# Side-chain swaps in a nanobody against YedF

The starting design is a nanobody (VHH) modelled against YedF, a putative bacterial sulfur carrier protein.

Target: MKITYSLNLQGEACPYPAIATLDVLPQLKSGEILEVLCDCPQSINSIPQDAKNRGFKVLEIDQSGPTLRFLIQKP

Starting binder: QVQLQESGGGLVQPGGSLRLSCAASGFTSGTIASSWVRQAPGEGREWVSTIGQRNGRTYYADSVEGRFTIARDNVKNTLYLLMDSLKSDDTAVYYCARLILERGRPSRTYWGQGTQVTVSS

Co-folded model of the target and the binder:
């Protein structure tokens, strides 16, 4: 499993991390994986839901302190 | 490397209008989004608006929806913020930001130095 793009949005205010993720997801080709890092607590629900609604697969959701990490794949 | 320079700020009365510009120079390949963020004295940064590079889709904070318009000119490599119906609460330093994402590298956000907008009667 190889991360294709890493989107580091730590320090960015809500709701921008979710917005930026939505702009990047269409760039993924089949099989590619997007990593998203952010500090916005609202993103724990919004980013996975937005990805699933658009047909992407959420592979991982991790939290380390304030930092949320998502791996999202284009099937 | 990307360099961003804002302009167009100033003093305006409530109800007035301004157009902010953000000229980009340097390597801009990999841009995925361009944004405006503002910061009033003694406060944290507040996201204002974003335009997606690929699809041109625009997003606005609730506080500015219907009053502000984000636009870009790809030929001039310039981002705009058209501000109408300005209120005193809009007083802030406005920064433009550009999010760059390339395969195999972590993303980076580049910031301008800011332009002051003051709405005062």
């Amino acid at each position: 499993m190889k991360i294709t793009y890493s989107l580091n949005l730590q320090g960015e205010a809500c709701p921008y991390p979710a917005i930026a993720t939505l702009d990047v997801l269409p760039q993924l080709k089949s099989g590619e994986i997007l990593e998203v890092l952010c500090d916005c607590p609202q993103s724990i629900n919004s980013i996975p839901q937005d990805a699933k609604n658009r047909g992407f697969k959420v592979l991982e959701i991790d939290q380390s302190g304030p930092t949320l990490r998502f791996l999202i794949q284009k099937p | 490397q990307v360099q961003l320079q804002e302009s167009g700020g100033g003093l305006v009365q409530p109800g007035g209008s301004l157009r902010l510009s953000c000229a980009a120079s340097g390597f801009t390949s990999g841009t995925i989004a361009s944004s405006w963020v503002r910061q009033a004295p003694g406060e944290g940064r507040e996201w204002v608006s974003t335009i997606g590079q690929r699809n041109g889709r625009t997003y606005y904070a609730d506080s500015v929806e219907g009053r502000f318009t984000i636009a870009r000119d790809n030929v001039k490599n310039t981002l705009y913020l058209l501000m109408d119906s300005l209120k005193s609460d809009d007083t802030a330093v406005y920064y433009c930001a550009r999010l760059i994402l390339e395969r195999g590298r972590p993303s980076r956000t580049y910031w301008g130095q800011g332009t002051q907008v003051t709405v005062s009667s």

Numbering runs sequentially along each chain. The binder's CDR3 follows the target strand from Tyr5 to Asn8, and its Arg103 forms a salt bridge with target Glu32. Binder Ile32, Trp47, Thr50 and Tyr59 cover a helical face bearing target Tyr16, Ile19, Asp23 and Val24.

All structures and binding outcomes here are computer predictions, not measurements. Each step is compared with the reference, the best design so far.

## Step 1: Leu99→His + Gly104→Ser + Thr109→Val

In CDR3, Leu99 rests on target Leu7 and Leu9, Gly104 shares a backbone hydrogen bond with target Thr4, and Thr109 grazes target Glu12. The variant's predicted grip loosens sharply. No reliable pose emerges, so the cause stays unresolved.

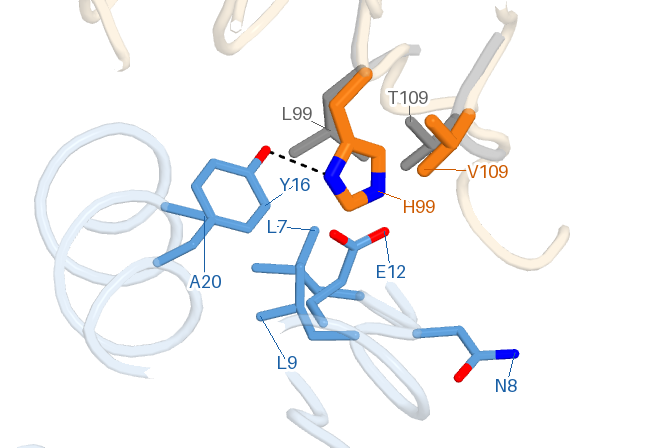
Leu99→His and Thr109→Val near target Leu7, Leu9 and Glu12, with old side chains gray, new ones orange and target residues blue. Dashes in these pictures mark polar contacts in a single prediction; some don't hold up in repeat predictions, and the text doesn't count them.

## Step 2: Ile32→Trp

Ile32 in CDR1 leans on target Val24. The swap is predicted to improve binding, and this variant becomes the reference. Tryptophan keeps Val24, reaches target Tyr5, Gln27 and Leu28, and hydrogen-bonds to Gln27 through its backbone. Its broad ring plausibly covers enough surface to outweigh CDR3's lost contacts with target Leu9 and Thr4.

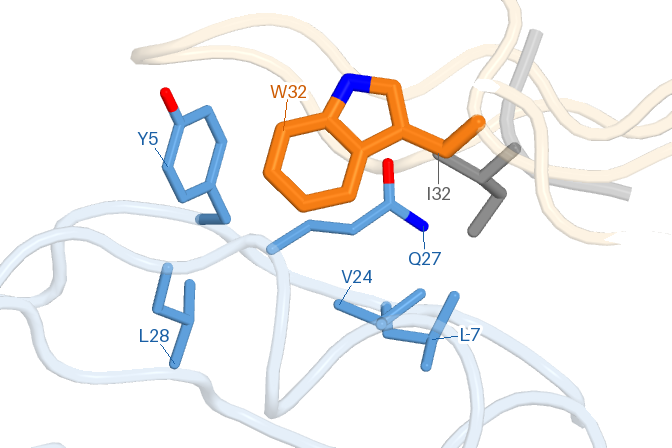
Ile32→Trp among target Tyr5, Val24, Gln27 and Leu28.

## Step 3: Leu99→Trp + Pro106→Phe + Ser107→Asn

In CDR3, Leu99 and Ser107 touch target Leu7, while Pro106 skims target Ser6. Ser107 also hydrogen-bonds to the target backbone at Ser6 and Asn8. Computed affinity turns out far lower, with no trustworthy pose. Three larger side chains may crowd the strand, but their effects cannot be separated.

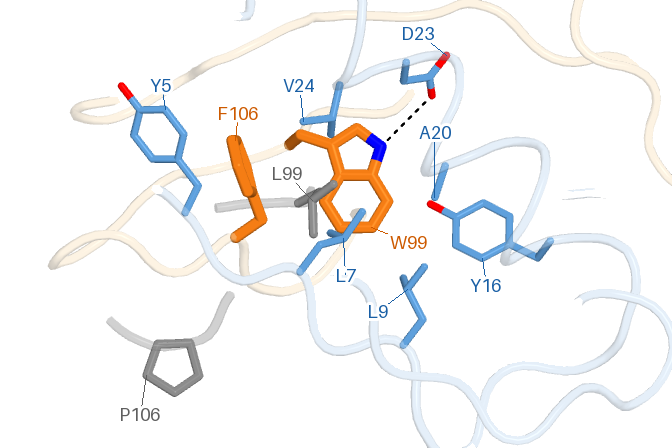
Leu99→Trp and Pro106→Phe with target Tyr5, Leu7, Leu9 and Tyr16.

## Step 4: Ser107→Pro

This swap alters only the serine that ties CDR3 to target Ser6 and Asn8. The variant is dropped, as it is predicted to bind much worse. It finds no convincing placement. Proline lacks both a backbone NH and a hydroxyl, so it probably cannot sustain serine's hydrogen bonds.

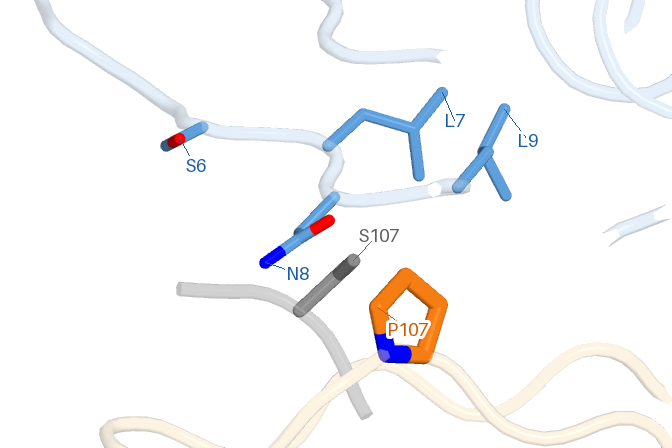
Ser107→Pro beside target Ser6, Leu7 and Asn8.

## Step 5: Trp32→Ile + Ala33→Leu + Leu101→Phe

Three binder residues change: Trp32, spread over target Tyr5, Val24, Gln27 and Leu28; Ala33, just reaching target Asp23; and Leu101, against target Tyr5 and Val24. The predicted outcome is a steep decline in binding. Ile32 retains only Val24, although Leu33 meets target Tyr16, Ala20 and Asp23 and Phe101 adds target Leu7. This step alone singles out no swap.

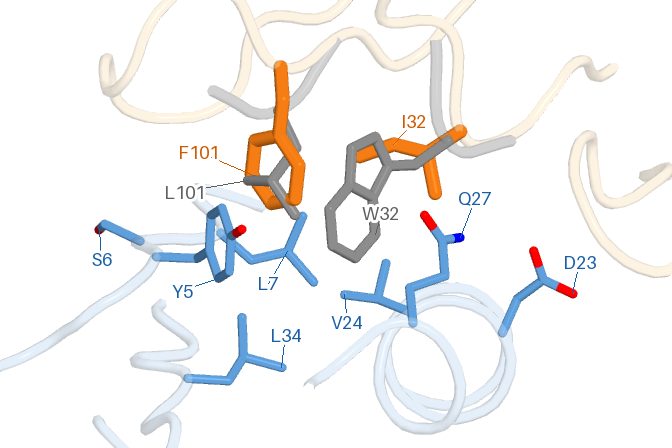
Leu101→Phe and Trp32→Ile near target Tyr5, Leu7, Val24 and Gln27.

## Step 6: Leu101→Phe

Leu101, CDR3's contact with target Tyr5 and Val24, now changes alone. The modelled grip loosens greatly. Phenylalanine adds target Leu7 and Leu34, while binder Arg103 loses Tyr5. The ring may be too bulky to fit without disturbing the loop, which could also account for step 5.

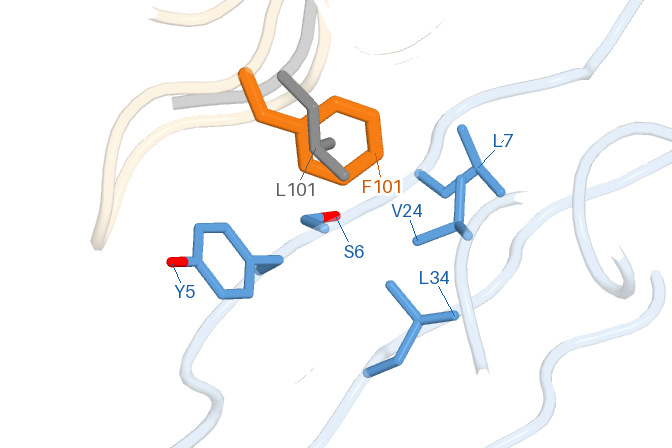
Leu101→Phe amid target Tyr5, Leu7, Val24 and Leu34.

## Step 7: Glu102→Tyr

Glu102 in CDR3 only brushes target Tyr5. The swap is expected to make little difference to binding, and the reference stands. Binder Gly104 regains its bond to target Thr4, but tyrosine stays as peripheral as glutamate, suggesting that this side chain contributes little.

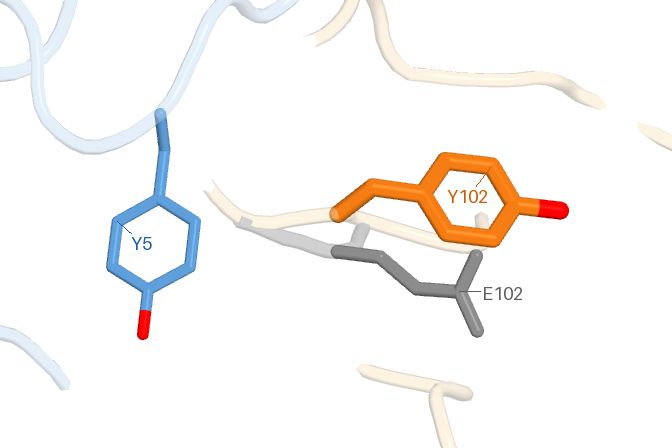
Glu102→Tyr next to target Tyr5.

## Step 8: Trp32→Ile + Gln53→Trp + Asn55→His

Trp32 covers the patch around target Val24. In CDR2, Gln53 lightly touches target Gln27, and Asn55 skirts target Asp23 and Pro26. Predicted affinity turns out higher, and all three swaps enter the reference. Ile32 contacts Val24 and Gln27, His55 also meets Gln27, and Trp53 has no lasting partner. Binder Tyr59 and Gly104 gain hydrogen bonds to target Asp23 and Thr4, respectively. The loops may seat better together, though no individual swap can take the credit.

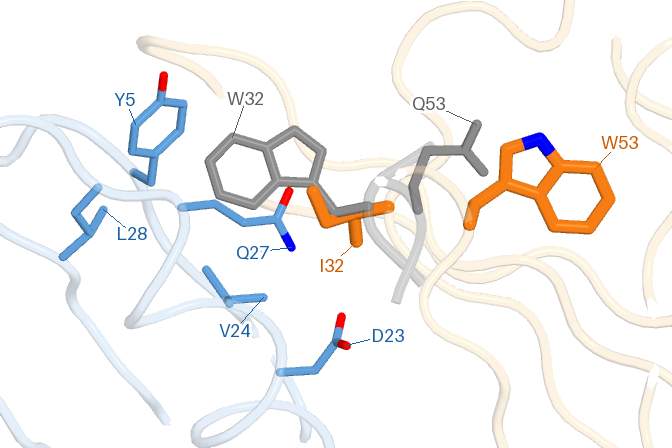
Trp32→Ile and Gln53→Trp with target Asp23, Val24 and Gln27.

## Step 9: Gly52→Ser

Gly52 in CDR2 makes only glancing contact with target Asp23. This variant is discarded, with far weaker binding expected. Serine hydrogen-bonds to Asp23, but binder Tyr59 loses its own bond there, and Ile32 and His55 let go of target Gln27. Even a small side chain seems to unsettle the surrounding contacts.

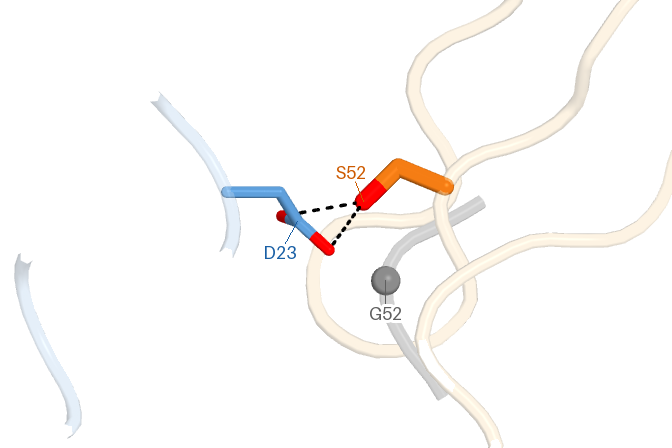
Gly52→Ser beside target Asp23.

## Step 10: Thr109→Val

The change falls on CDR3's Thr109, at the fringe of target Glu12. The computed result is a large decline in binding. Valine presses against Glu12, and replacing a hydroxyl with a methyl beside a carboxylate probably leaves the charge less well solvated.

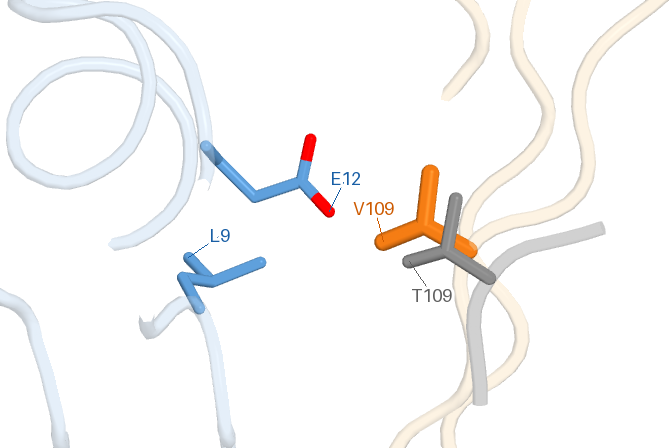
Thr109→Val near target Leu9 and Glu12.

## Step 11: Ala33→Leu

Ala33 in CDR1 scarcely reaches target Asp23. The predicted grip tightens, and Leu33 joins the reference. Leucine lies across target Tyr16, Ala20 and Asp23, apparently filling space along the helix, although binder Leu101 loses target Val24. The same swap appears in step 5, where its companions may mask a benefit.

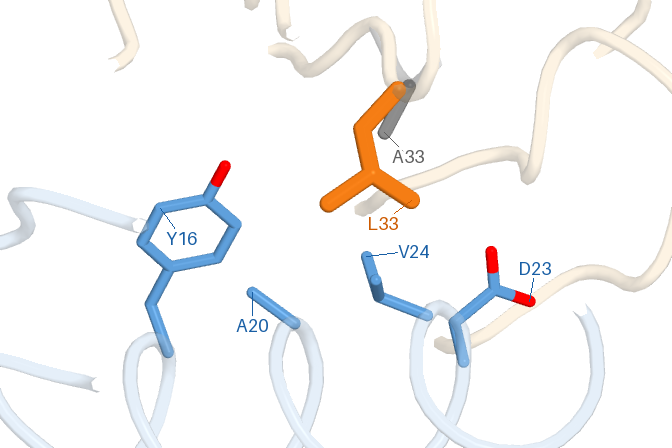
Ala33→Leu against target Tyr16, Ala20 and Asp23.

## Step 12: Arg103→Pro + Arg105→Gly + Thr109→Leu

In CDR3, Arg103 lies on target Thr4 and Tyr5 and pairs with Glu32, while Arg105 and Thr109 graze target Ser6 and Glu12, respectively. The combination is predicted to impair binding severely. Pro103 keeps only Tyr5, Gly105 remains marginal, and Leu109 sits against Glu12. The lost salt bridge and another nonpolar group beside Glu12 are both plausible costs.

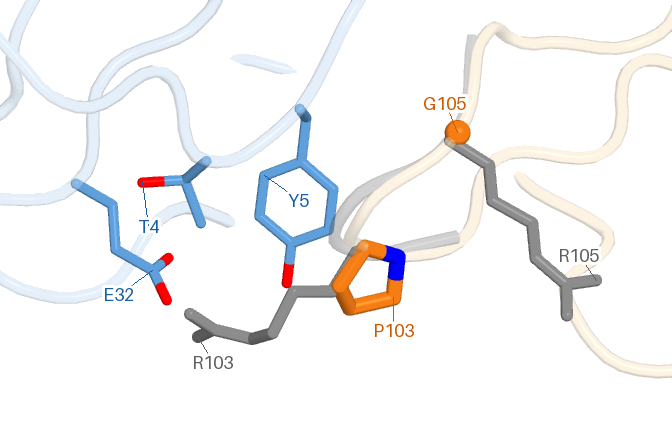
Arg103→Pro and Arg105→Gly with target Thr4, Tyr5 and Glu32.

## Step 13: Ser107→Thr

Binder Ser107 holds the target strand at Ser6, Leu7 and Asn8. Modelled affinity comes out lower. Threonine still touches Leu7 and hydrogen-bonds to the backbone of Ser6 and Asn8, but the backbone-to-backbone pairing with Ser6 disappears. Its extra methyl may nudge the chains out of alignment.

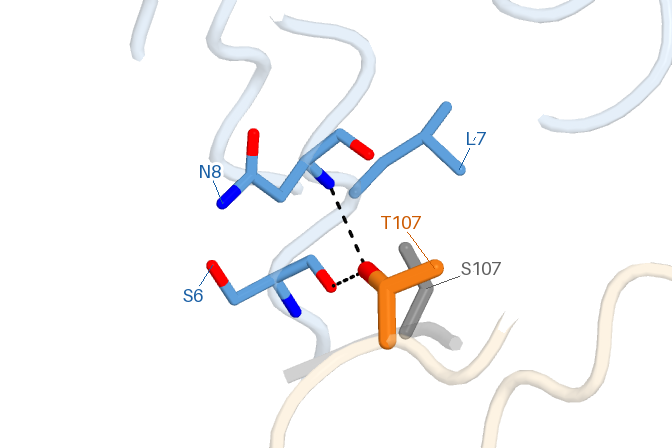
Ser107→Thr along target Ser6, Leu7 and Asn8.

## Step 14: Leu101→Ile

Binder Leu101 now rests on target Tyr5 and Leu7. The variant brings no clear gain or loss in predicted binding, so leucine stays. Isoleucine keeps both contacts, and binder Leu99 picks up target Leu9. The site seems to accept an aliphatic residue of equal size more readily than phenylalanine.

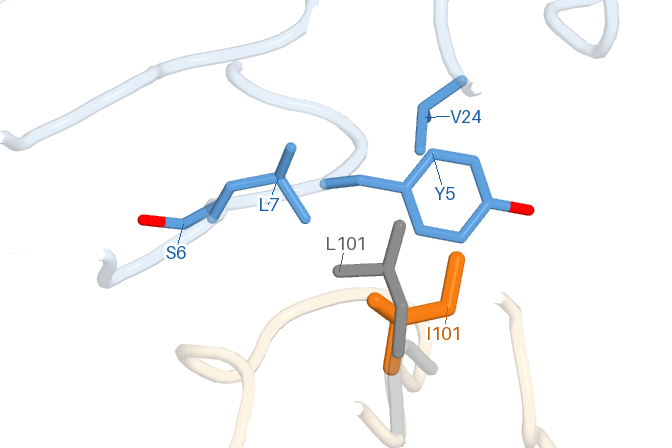
Leu101→Ile near target Tyr5, Leu7 and Val24.

## Step 15: Gly52→Lys

Lysine replaces the CDR2 glycine that skims target Asp23. The expected outcome is a major decline in binding. No dependable pose results. Together with serine's result, this suggests there is too little room for a side chain, even one whose charge complements Asp23.

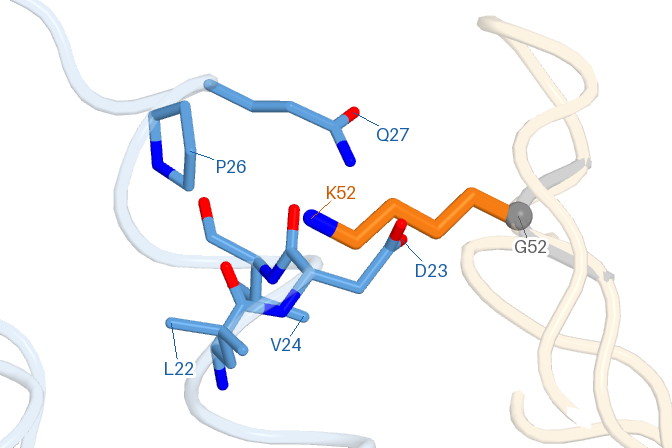
Gly52→Lys, laid onto the reference pose, near target Leu22, Asp23, Pro26 and Gln27.

## Step 16: Ile32→Val + Leu33→Pro + Glu102→Ser

Binder Ile32 contacts target Val24 and Gln27, Leu33 spans target Tyr16, Ala20 and Asp23, and Glu102 brushes target Tyr5. The computed grip slackens considerably. Val32 loses Gln27, Pro33 loses Tyr16, and Ser102 stays peripheral. In CDR2, Trp53 and Arg54 gain helix-side contacts while His55 and Tyr59 lose their hold on Gln27 and Asp23. Smaller CDR1 side chains may underfill the interface, but no swap is tested alone.

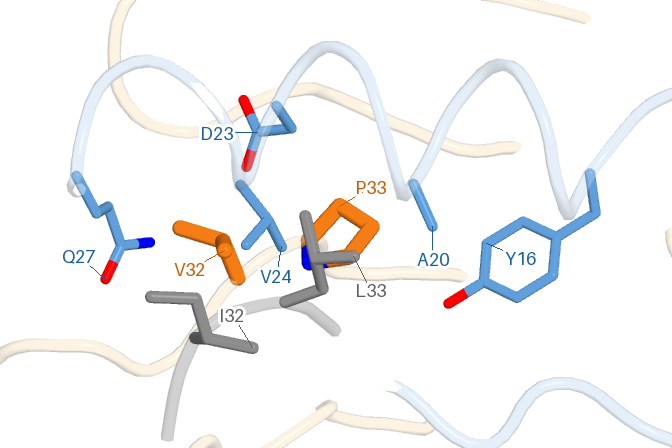
Leu33→Pro and Ile32→Val with target Tyr16, Ala20, Val24 and Gln27.

## The final design

The best variant is that of step 11, carrying Ala33→Leu + Gln53→Trp + Asn55→His relative to the start. It is predicted to bind far better than the starting design, and its interface is modelled with confidence.

Final binder: QVQLQESGGGLVQPGGSLRLSCAASGFTSGTILSSWVRQAPGEGREWVSTIGWRHGRTYYADSVEGRFTIARDNVKNTLYLLMDSLKSDDTAVYYCARLILERGRPSRTYWGQGTQVTVSS

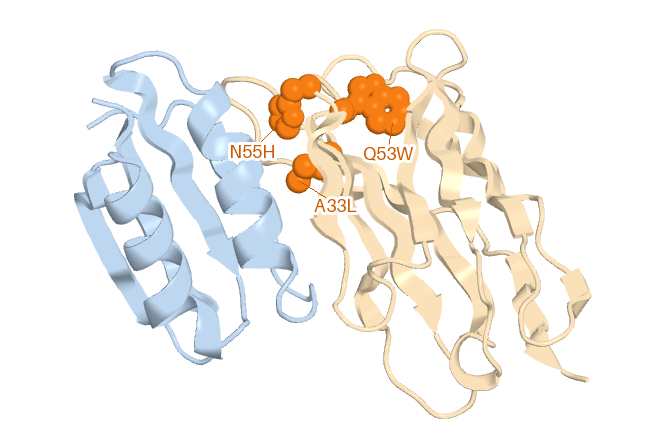
The final complex, with the target pale blue, the binder pale orange and side chains that differ from the start as orange spheres.

## What YedF wants from a binder

On the target helix, the predictions favor hydrophobic cover: binder Leu33 over Tyr16 and Ala20, framework Trp47 over Pro15, Tyr16 and Ile19, and isoleucine or tryptophan at position 32 over Val24. Tryptophan does better in the only direct comparison. Binder Tyr59 hydrogen-bonds to target Asp23 and His55 meets target Gln27, though neither is tested alone.

Along the target strand, the predictions favor serine at binder position 107 for backbone pairing, and leucine or isoleucine at 101. The best design also retains Gly104 against target Thr4 and the positive Arg103 opposite target Glu32.

The predictions argue against a side chain at binder position 52, phenylalanine at 101, proline or threonine at 107, and a nonpolar residue at 109 beside target Glu12. An added contact appears to help only when it suits the local space and polarity.